The binder, a nanobody, covers a largely helical face of aspartyl-tRNA amidotransferase from Chloroflexota, along with a proline-rich loop that leads out of one of the helices. This surface mixes small and nonpolar side chains with exposed backbone, and charged residues lie around it. The structures and effects described here come from a structural model, so they are plausible predictions that no experiment has verified.

Target sequence: MALKDTLAGDLKDAIRGRDERRKSAIRLVMAAVKNAEVAEGELLDDAGVLKVITKEVRRHRESIEGFQKGGRQDLVDQEEAELAVLLAYLPPAMSREDIVKAAREVIAQAGAGGPADKGKVMPILISQLAGRAEGREINEVVTELLAEISNS

Starting nanobody: EVQLVESGGGLVQPGGSLRLSCAASGFISRLSAMGWFRQAPGQEREFVAWINLVNGLTYYSDSAKGRFTISRDNAKNTVYLQMNSLKPEDTGVYFCAKEKLDASGYDPSYSWGQGTQVTVSS

Modelled complex:
């Protein structure tokens, strides 16, 4: 079953059950998916949907950090409740070592030999690791590995 | 605090099957996910299978796809891993994991069971 279909079914269940947190979080994801589809001019597959959810998770974590610094525990609590709903749609996060292993495989397959080849590697990894790793961490790992190859 | 107890491990011949169980007790959030990781000697813990406890959405590692099935029984707070067509490379300690609701930092936080040994050997 496609992830978009799961989200749509879960929204209906949340409406029927009057679960306002679940409803709000799912609507936010579905709106973000729609906006991304409009921007790209094509429908997202499951990897694209996972990428959207991962971005929303990062946004929520950044908001929580900001509200904590501002002493706004009431807003922290609201963001954490939504975050819990979002996280339930993601597979478990990869360790850095798992990301390194996956990155080495893609670098080898793409024939990448140095930092100039990052553009060959990054789109493949972002797609393959959608939902399990953030693009920022993938970028750090790829940058490190390509520099290592260049220096050896 | 949640406690996780695995069972169902054992010794099995290649091609055999095992069914692992993980019973959760204590505080249990219905808005989280559970699953299985495994660790072979001298290796790092690796992902096997994962299930969302609300909607039953599942994820599998490449090595598990087509051979393993994760399922849940929310009334018993238990998840299962049906492992078919077992191979020697499936040998290891299988750990149940439950996602903690943790909004701090970059790394996810999990509750872990003690593990159950699976050995696939002729």
């Amino acid at each position: 079953m496609a992830l978009k279909d799961t989200l749509a079914g879960d929204l209906k269940d949340a409406i029927r059950g009057r679960d306002e947190r679940r409803k709000s979080a799912i609507r936010l994801v579905m709106a973000a998916v729609k906006n991304a589809e409009v921007a790209e001019g094509e429908l997202l597959d499951d990897a694209g949907v996972l990428k959207v959810i991962t971005k929303e998770v990062r946004r929520h974590r950044e908001s929580i950090e900001g509200f904590q610094k501002g002493g706004r525990q009431d807003l922290v609590d609201q963001e954490e409740a939504e975050l819990a709903v979002l996280l339930a749609y993601l597979p478990p996060a990869m360790s850095r070592e798992d990301i390194v292993k996956a990155a080495r495989e893609v670098i080898a397959q793409a024939g990448a030999g140095g930092p100039a080849d990052k553009g060959k590697v990054m789109p493949i990894l972002i797609s393959q690791l959608a939902g399990r790793a953030e693009g920022r961490e993938i970028n750090e790992v790829v940058t490190e590995l390509l520099a290592e190859i260049s220096n050896s | 605090e949640v406690q996780l107890v695995e069972s169902g491990g054992g010794l099995v011949q290649p091609g055999g099957s095992l069914r692992l169980s993980c019973a959760a007790s204590g505080f249990i959030s219905r808005l989280s996910a559970m699953g299985w990781f495994r660790q072979a000697p001298g290796q790092e813990r690796e992902f096997v299978a994962w299930i969302n406890l609300v909607n039953g959405l599942t994820y599998y590692s490449d090595s598990a796809k087509g051979r393993f099935t994760i399922s849940r029984d929310n009334a018993k707070n238990t998840v299962y891993l049906q492992m078919n067509s077992l191979k020697p490379e499936d040998t290891g300690v299988y750990f149940c994991a439950k996602e903690k609701l943790d909004a701090s930092g970059y790394d996810p936080s999990y509750s872990w069971g003690q593990g159950t040994q699976v050995t696939v050997s002729s």

Residues are numbered sequentially along each chain, not by an antibody scheme. Of the nanobody's three binding loops, CDR2 initially meets target residues Leu3, Asp10, Leu50 and the stretch from Ala88 to Pro92. CDR3 reaches target Ala84, Pro92, Ala93, Glu134 and Glu137, while the nanobody framework lays Phe37 and Phe47 against target Pro92. Every substitution below is made in the nanobody, on the best design so far, and is judged against that design.

## Variant 1: Asn52 to Asp

Changing Asn52 to Asp in CDR2 is predicted to weaken binding greatly. The asparagine rests against target Ala88 and hydrogen-bonds to its backbone; with aspartate, the model cannot place the nanobody reliably. The two side chains are nearly the same shape, so the likely problem is a negative charge beside backbone carbonyl oxygens near the end of a helix. Asn52 stays.

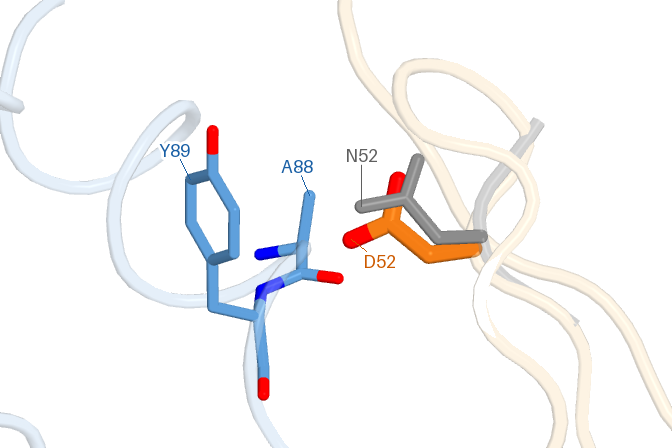
Asn52 to Asp, overlaid on the earlier design's pose near target Ala88 and Tyr89, with the old side chain gray, the new one orange and target residues blue. In every panel, a dashed line is a polar contact in that particular model; the description keeps to bonds found in a majority of the models.

## Variant 2: Tyr106 to Phe

In CDR3, Tyr106 to Phe is predicted to be neutral. Tyrosine lies against target Glu134 and Glu137 and hydrogen-bonds to Glu134, whereas phenylalanine, lacking the hydroxyl, keeps no consistent contact. Those interactions apparently add little, perhaps because water serves the glutamates equally well. The substitution is not kept.

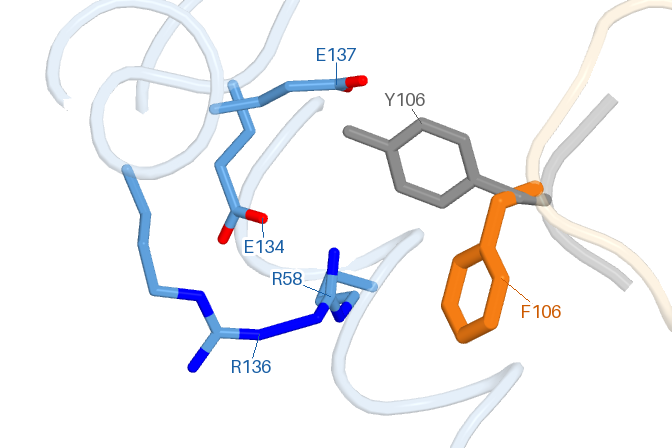
Tyr106 to Phe, with target Arg58, Glu134, Arg136 and Glu137.

## Variant 3: Asn55 to Gly

Predicted affinity falls when CDR2's Asn55 is changed to Gly. Asparagine touches target Asp10 and forms a hydrogen bond with it, a natural pairing of amide donor and carboxylate acceptor. The glycine variant has no dependable modelled position, plausibly because it loses that pairing and loosens the loop. Asn55 is retained.

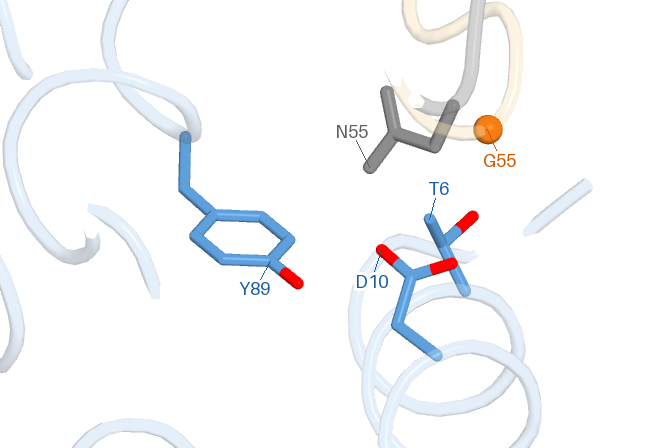
Asn55 to Gly, near target Thr6, Asp10 and Tyr89.

## Variant 4: Leu101 to Met

Leu101 to Met, in CDR3, leaves predicted affinity about where it was. Both side chains sit against Ala84 on a target helix, and nanobody Tyr106 picks up a contact with target Arg61. One nonpolar side chain seems to stand in for another of similar volume. The starting nanobody remains the best design so far.

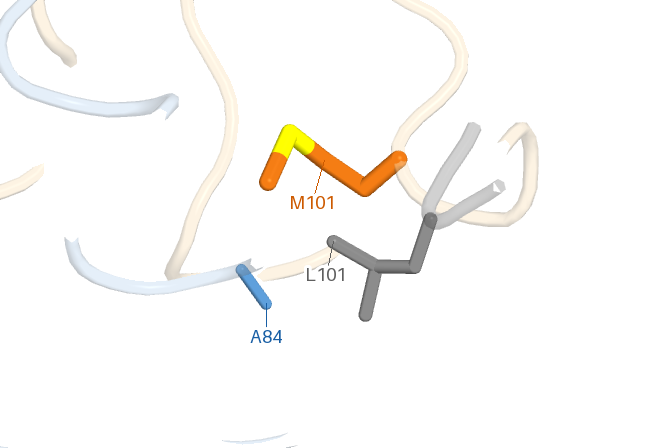
Leu101 to Met, beside target Ala84.

## Variant 5: Asn52 to Ile

With Asn52 changed to Ile, the nanobody is far less likely to bind, by the model. The hydrogen bond to the backbone of target Ala88 is no longer possible, and no trustworthy complex emerges. A branched, nonpolar side chain may crowd that backbone while offering it no polar partner. This variant is set aside.

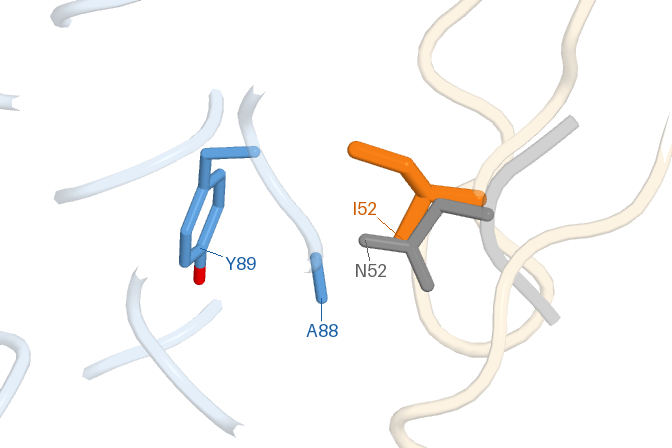
Asn52 to Ile, with target Ala88 and Tyr89.

## Variant 6: Leu57 to Phe

The predicted effect of Leu57 to Phe in CDR2 is strongly negative. Leucine nestles against target Leu3 and Tyr89, but with phenylalanine the binding arrangement becomes uncertain. Since both residues are hydrophobic, shape is the probable cause: a larger, rigid ring may not fit where leucine does. Leu57 stays.

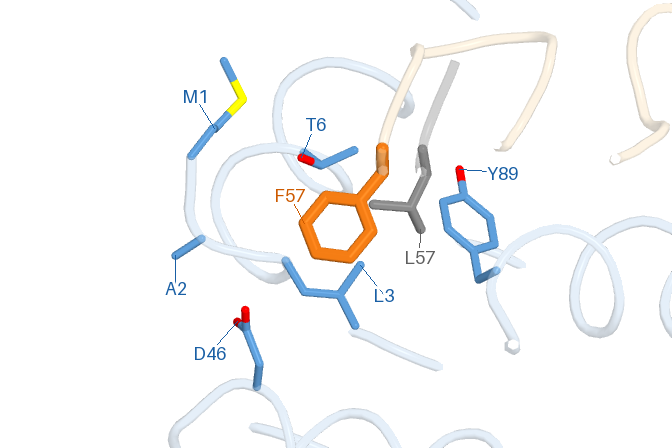
Leu57 to Phe, among target residues including Leu3, Thr6, Asp46 and Tyr89.

## Variant 7: Asp107 to Gly

Asp107 to Gly, in CDR3, is predicted to strengthen binding. Neither residue holds a consistent contact with the target here, and nanobody Tyr59 loses its contact with target Leu50, so the contacts do not explain the gain. Removing a negative charge or letting the backbone bend more freely might contribute. Gly107 is carried forward.

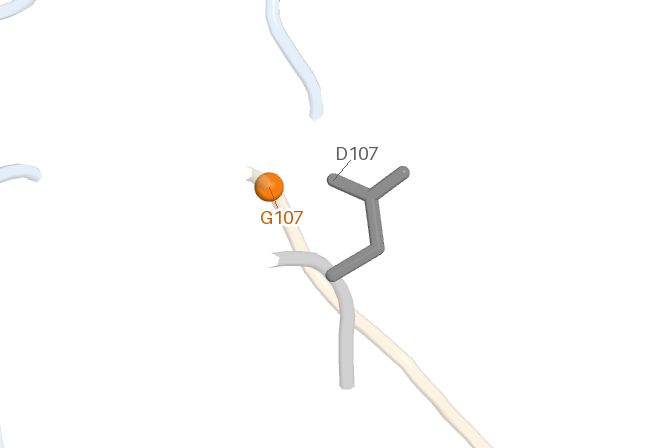
Asp107 to Gly, with no target residue near enough to show.

## Variant 8: Leu101 to Val

Predicted affinity rises with Leu101 to Val. Where leucine meets target Ala84, valine meets both Ala84 and Glu80, one helical turn away, and nanobody Tyr106 gains a hydrogen bond to target Glu65. A shorter side chain may let CDR3 settle closer to the helix. Val101 joins Gly107 in the best design so far.

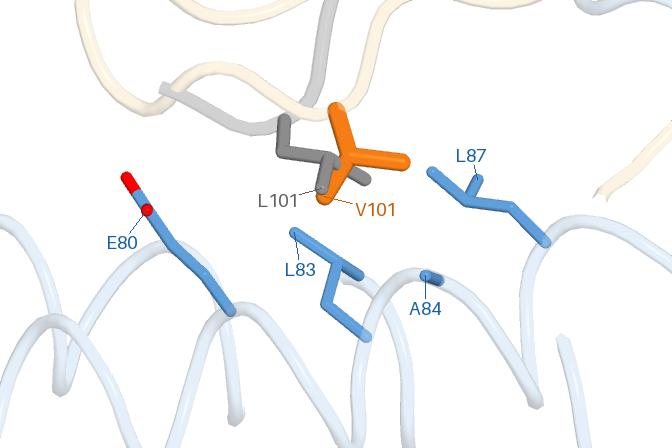
Leu101 to Val, with target Glu80, Leu83, Ala84 and Leu87.

## Variant 9: Val101 to Phe

At the same position, Val101 to Phe is predicted to be deleterious. The ring keeps the contacts with target Glu80 and Ala84 and adds Leu83, but nanobody Tyr106 loses its hydrogen bond to target Glu65. Touching more of the target need not mean fitting it better, and the extra bulk may displace the loop. Val101 is retained.

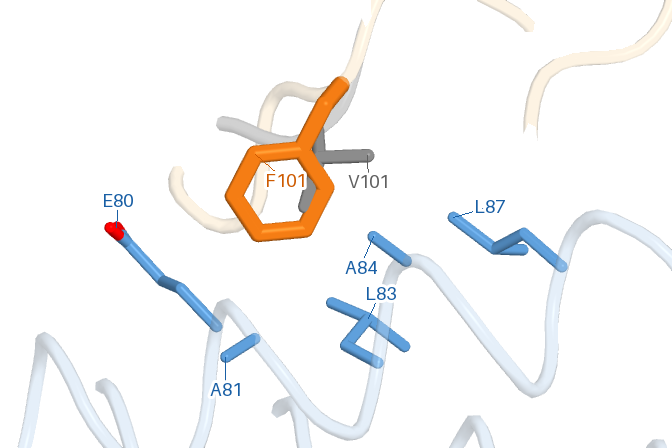
Val101 to Phe, with target Glu80, Ala81, Leu83, Ala84 and Leu87.

## Variant 10: Pro108 to Gly

Changing CDR3's Pro108 to Gly makes binding less likely, by the model. In the best design so far, proline lies along target Ala93, Met94 and Ser95, whereas glycine only grazes Ala93. The proline ring supplies nonpolar surface and restrains the backbone, and losing either could account for the result. Pro108 stays.

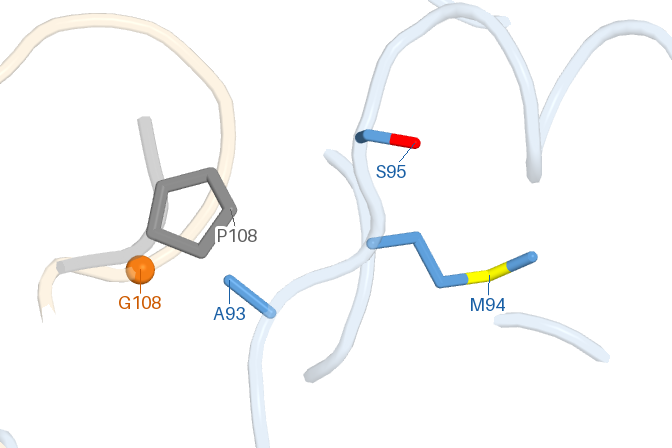
Pro108 to Gly, alongside target Ala93, Met94 and Ser95.

## Variant 11: Asn52 to Met

Asn52 to Met brings a steep fall in predicted affinity. The model no longer settles on a clear complex once the amide that bonds to target Ala88 is replaced. Methionine is flexible and unbranched, yet it probably still needs too much room beside the target backbone and cannot donate a hydrogen bond. The variant is dropped.

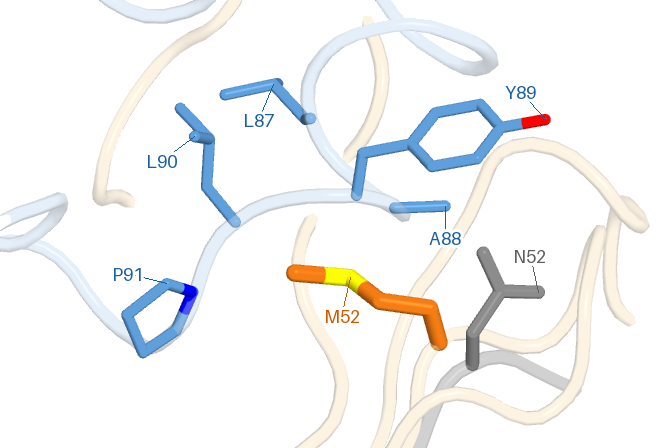
Asn52 to Met, overlaid on the earlier design's pose, with target Leu87 through Pro91.

## Variant 12: Leu31 to Asn

In CDR1, Leu31 to Asn is predicted to be beneficial. Leucine has no lasting contact with the target, while asparagine hydrogen-bonds to target Asp19 and Arg22 and leans on Val85. An amide can both donate and accept hydrogen bonds, which suits neighboring acidic and basic groups. This appears to outweigh losses in CDR3, where Tyr106 gives up its bond to target Glu65 and Pro108 parts from target Met94 and Ser95. Asn31 is carried forward with Val101 and Gly107.

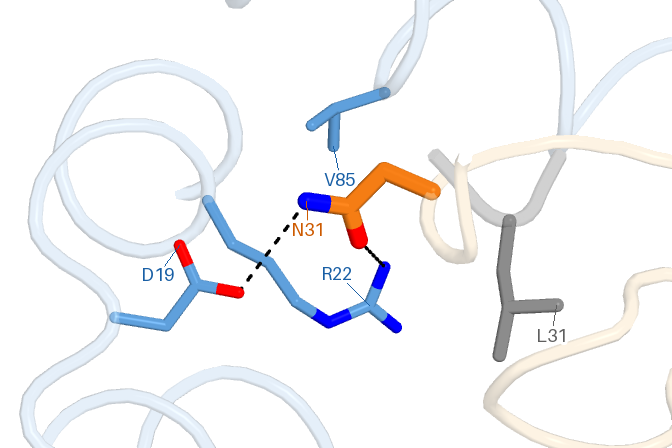
Leu31 to Asn, with target Asp19, Arg22 and Val85.

## Variant 13: Gly105 to Tyr

Gly105 to Tyr, in CDR3, has essentially no predicted effect. Both residues merely brush target Arg61, so the large ring seems to find neither a pocket nor an obstacle. Gly105 remains.

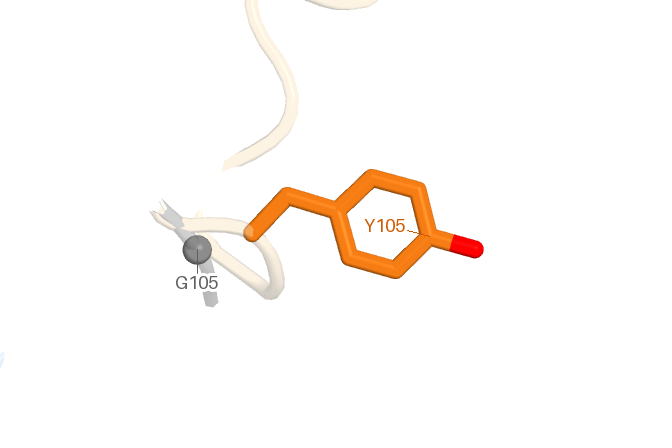
Gly105 to Tyr, with no target residue close enough to be drawn.

## Variant 14: Asn52 to Gly

Changing Asn52 to Gly is predicted to be neutral. Glycine loses the hydrogen bond to target Ala88 and only skims that residue. CDR1 also shifts its contacts: Asn31 lets go of target Arg22 and Val85, and Ala33 leaves target Ala88. In exchange, nanobody Arg30 bonds to the backbone of target Asp77 and touches target Ala81, and nanobody Ser32 meets target Ala84.

The hydrogen bond at position 52 therefore looks dispensable, at least when other contacts can compensate. This suggests that Asp, Ile and Met are penalized mainly for the charge or nonpolar bulk they introduce. With no predicted gain from glycine, Asn52 stays.

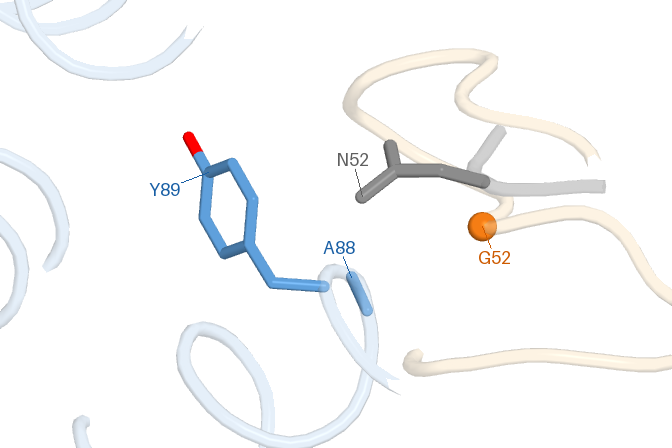
Asn52 to Gly, near target Ala88 and Tyr89.

## Variant 15: Asn52 to Phe

Asn52 to Phe is predicted to be severely deleterious. Asparagine has a defined place against target Ala88, but the phenylalanine variant cannot be positioned with confidence. This fits the idea of a cramped, polar site that tolerates a vacancy better than a bulky hydrophobic group. The substitution is not adopted.

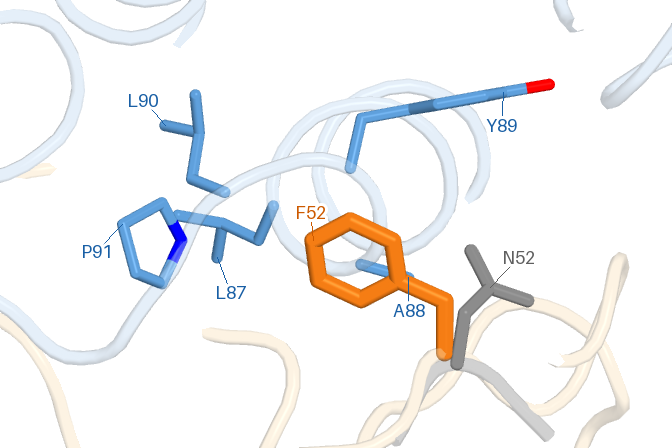
Asn52 to Phe, superimposed on the earlier design's pose, with target Leu87 through Pro91.

## Variant 16: Ser104 to Glu

Predicted affinity holds steady when CDR3's Ser104 is changed to Glu. Neither side chain engages the target consistently, so the added negative charge probably remains in water. Ser104 is kept.

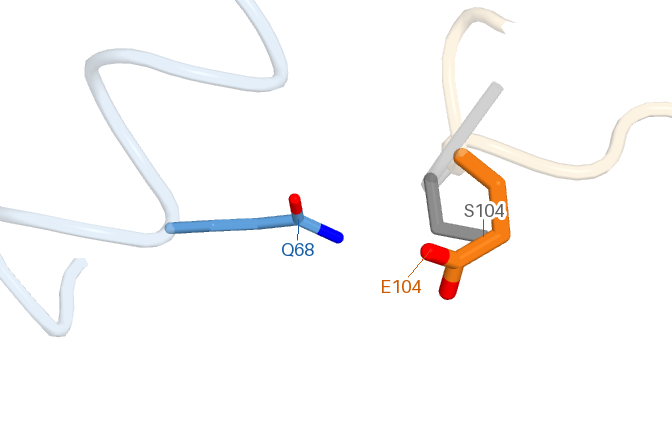
Ser104 to Glu, near target Gln68.

## Variant 17: Ser104 to Lys

Ser104 to Lys leaves the nanobody about as likely to bind, by the model. Like serine, lysine finds no regular partner on the target. Tolerance of both charges suggests that this position lies outside the working interface. The best design so far is unchanged.

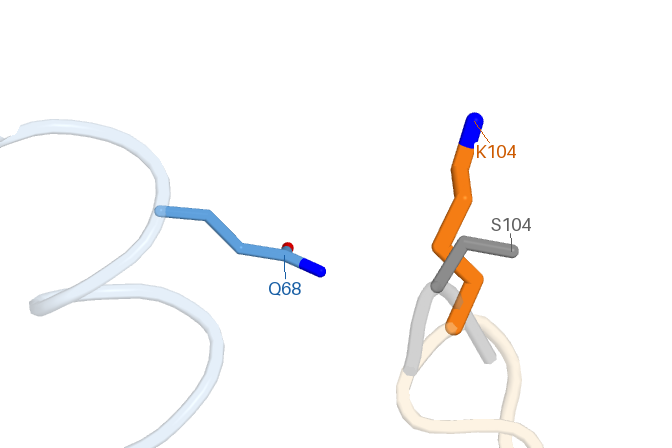
Ser104 to Lys, near target Gln68.

## Variant 18: Asn31 to Phe

For Asn31 to Phe, the predicted effect is negative. The ring still touches target Asp19, Arg22 and Val85 and also reaches Ala84, but the hydrogen bonds to Asp19 and Arg22 disappear. Both leucine and phenylalanine rank below asparagine here, suggesting that this charged patch prefers a polar partner to a nonpolar cover. Asn31 stays.

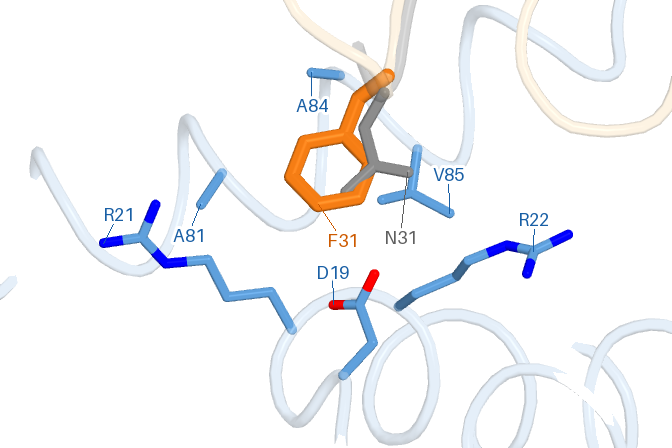
Asn31 to Phe, among target residues including Asp19, Arg22, Ala84 and Val85.

## The best design overall

Variant 12 ranks highest, combining Leu31 to Asn, Leu101 to Val and Asp107 to Gly. It is predicted to bind far better than the starting nanobody, and its interface is modelled with confidence. In this complex, the backbone of nanobody Gly107 hydrogen-bonds to target Arg61, a contact that is not consistently present in variant 7.

Its sequence: EVQLVESGGGLVQPGGSLRLSCAASGFISRNSAMGWFRQAPGQEREFVAWINLVNGLTYYSDSAKGRFTISRDNAKNTVYLQMNSLKPEDTGVYFCAKEKVDASGYGPSYSWGQGTQVTVSS

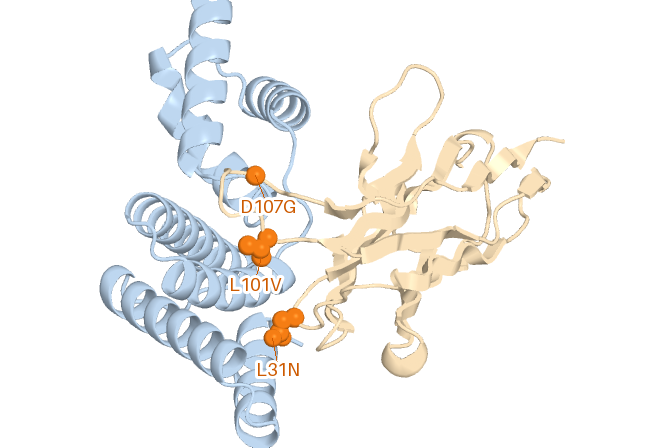
The whole final complex, with the target pale blue, the nanobody pale orange and the side chains that differ from the start as orange spheres.

## What this target wants from a binder

The predictions favor an interface centered on target Ala88 to Ala93. The nanobody's aromatic Phe37, Phe47, Trp50 and Tyr59 cover the prolines in that stretch, although no variant tests them. In CDR2, the model prefers a small, uncharged residue at position 52 (Asn or Gly), an amide at 55 facing target Asp10, and leucine at 57 against target Tyr89.

Around this core, predicted binding benefits from an amide at nanobody position 31 that bridges target Asp19 and Arg22, a compact valine at 101 against the helix bearing target Ala84, and glycine followed by proline at 107 and 108. The substitutions tried at 104, 105 and 106 make little difference.

The predictions argue against negative charge or hydrophobic bulk at nanobody position 52, phenylalanine at 31, 57 or 101, and glycine in place of Asn55 or Pro108.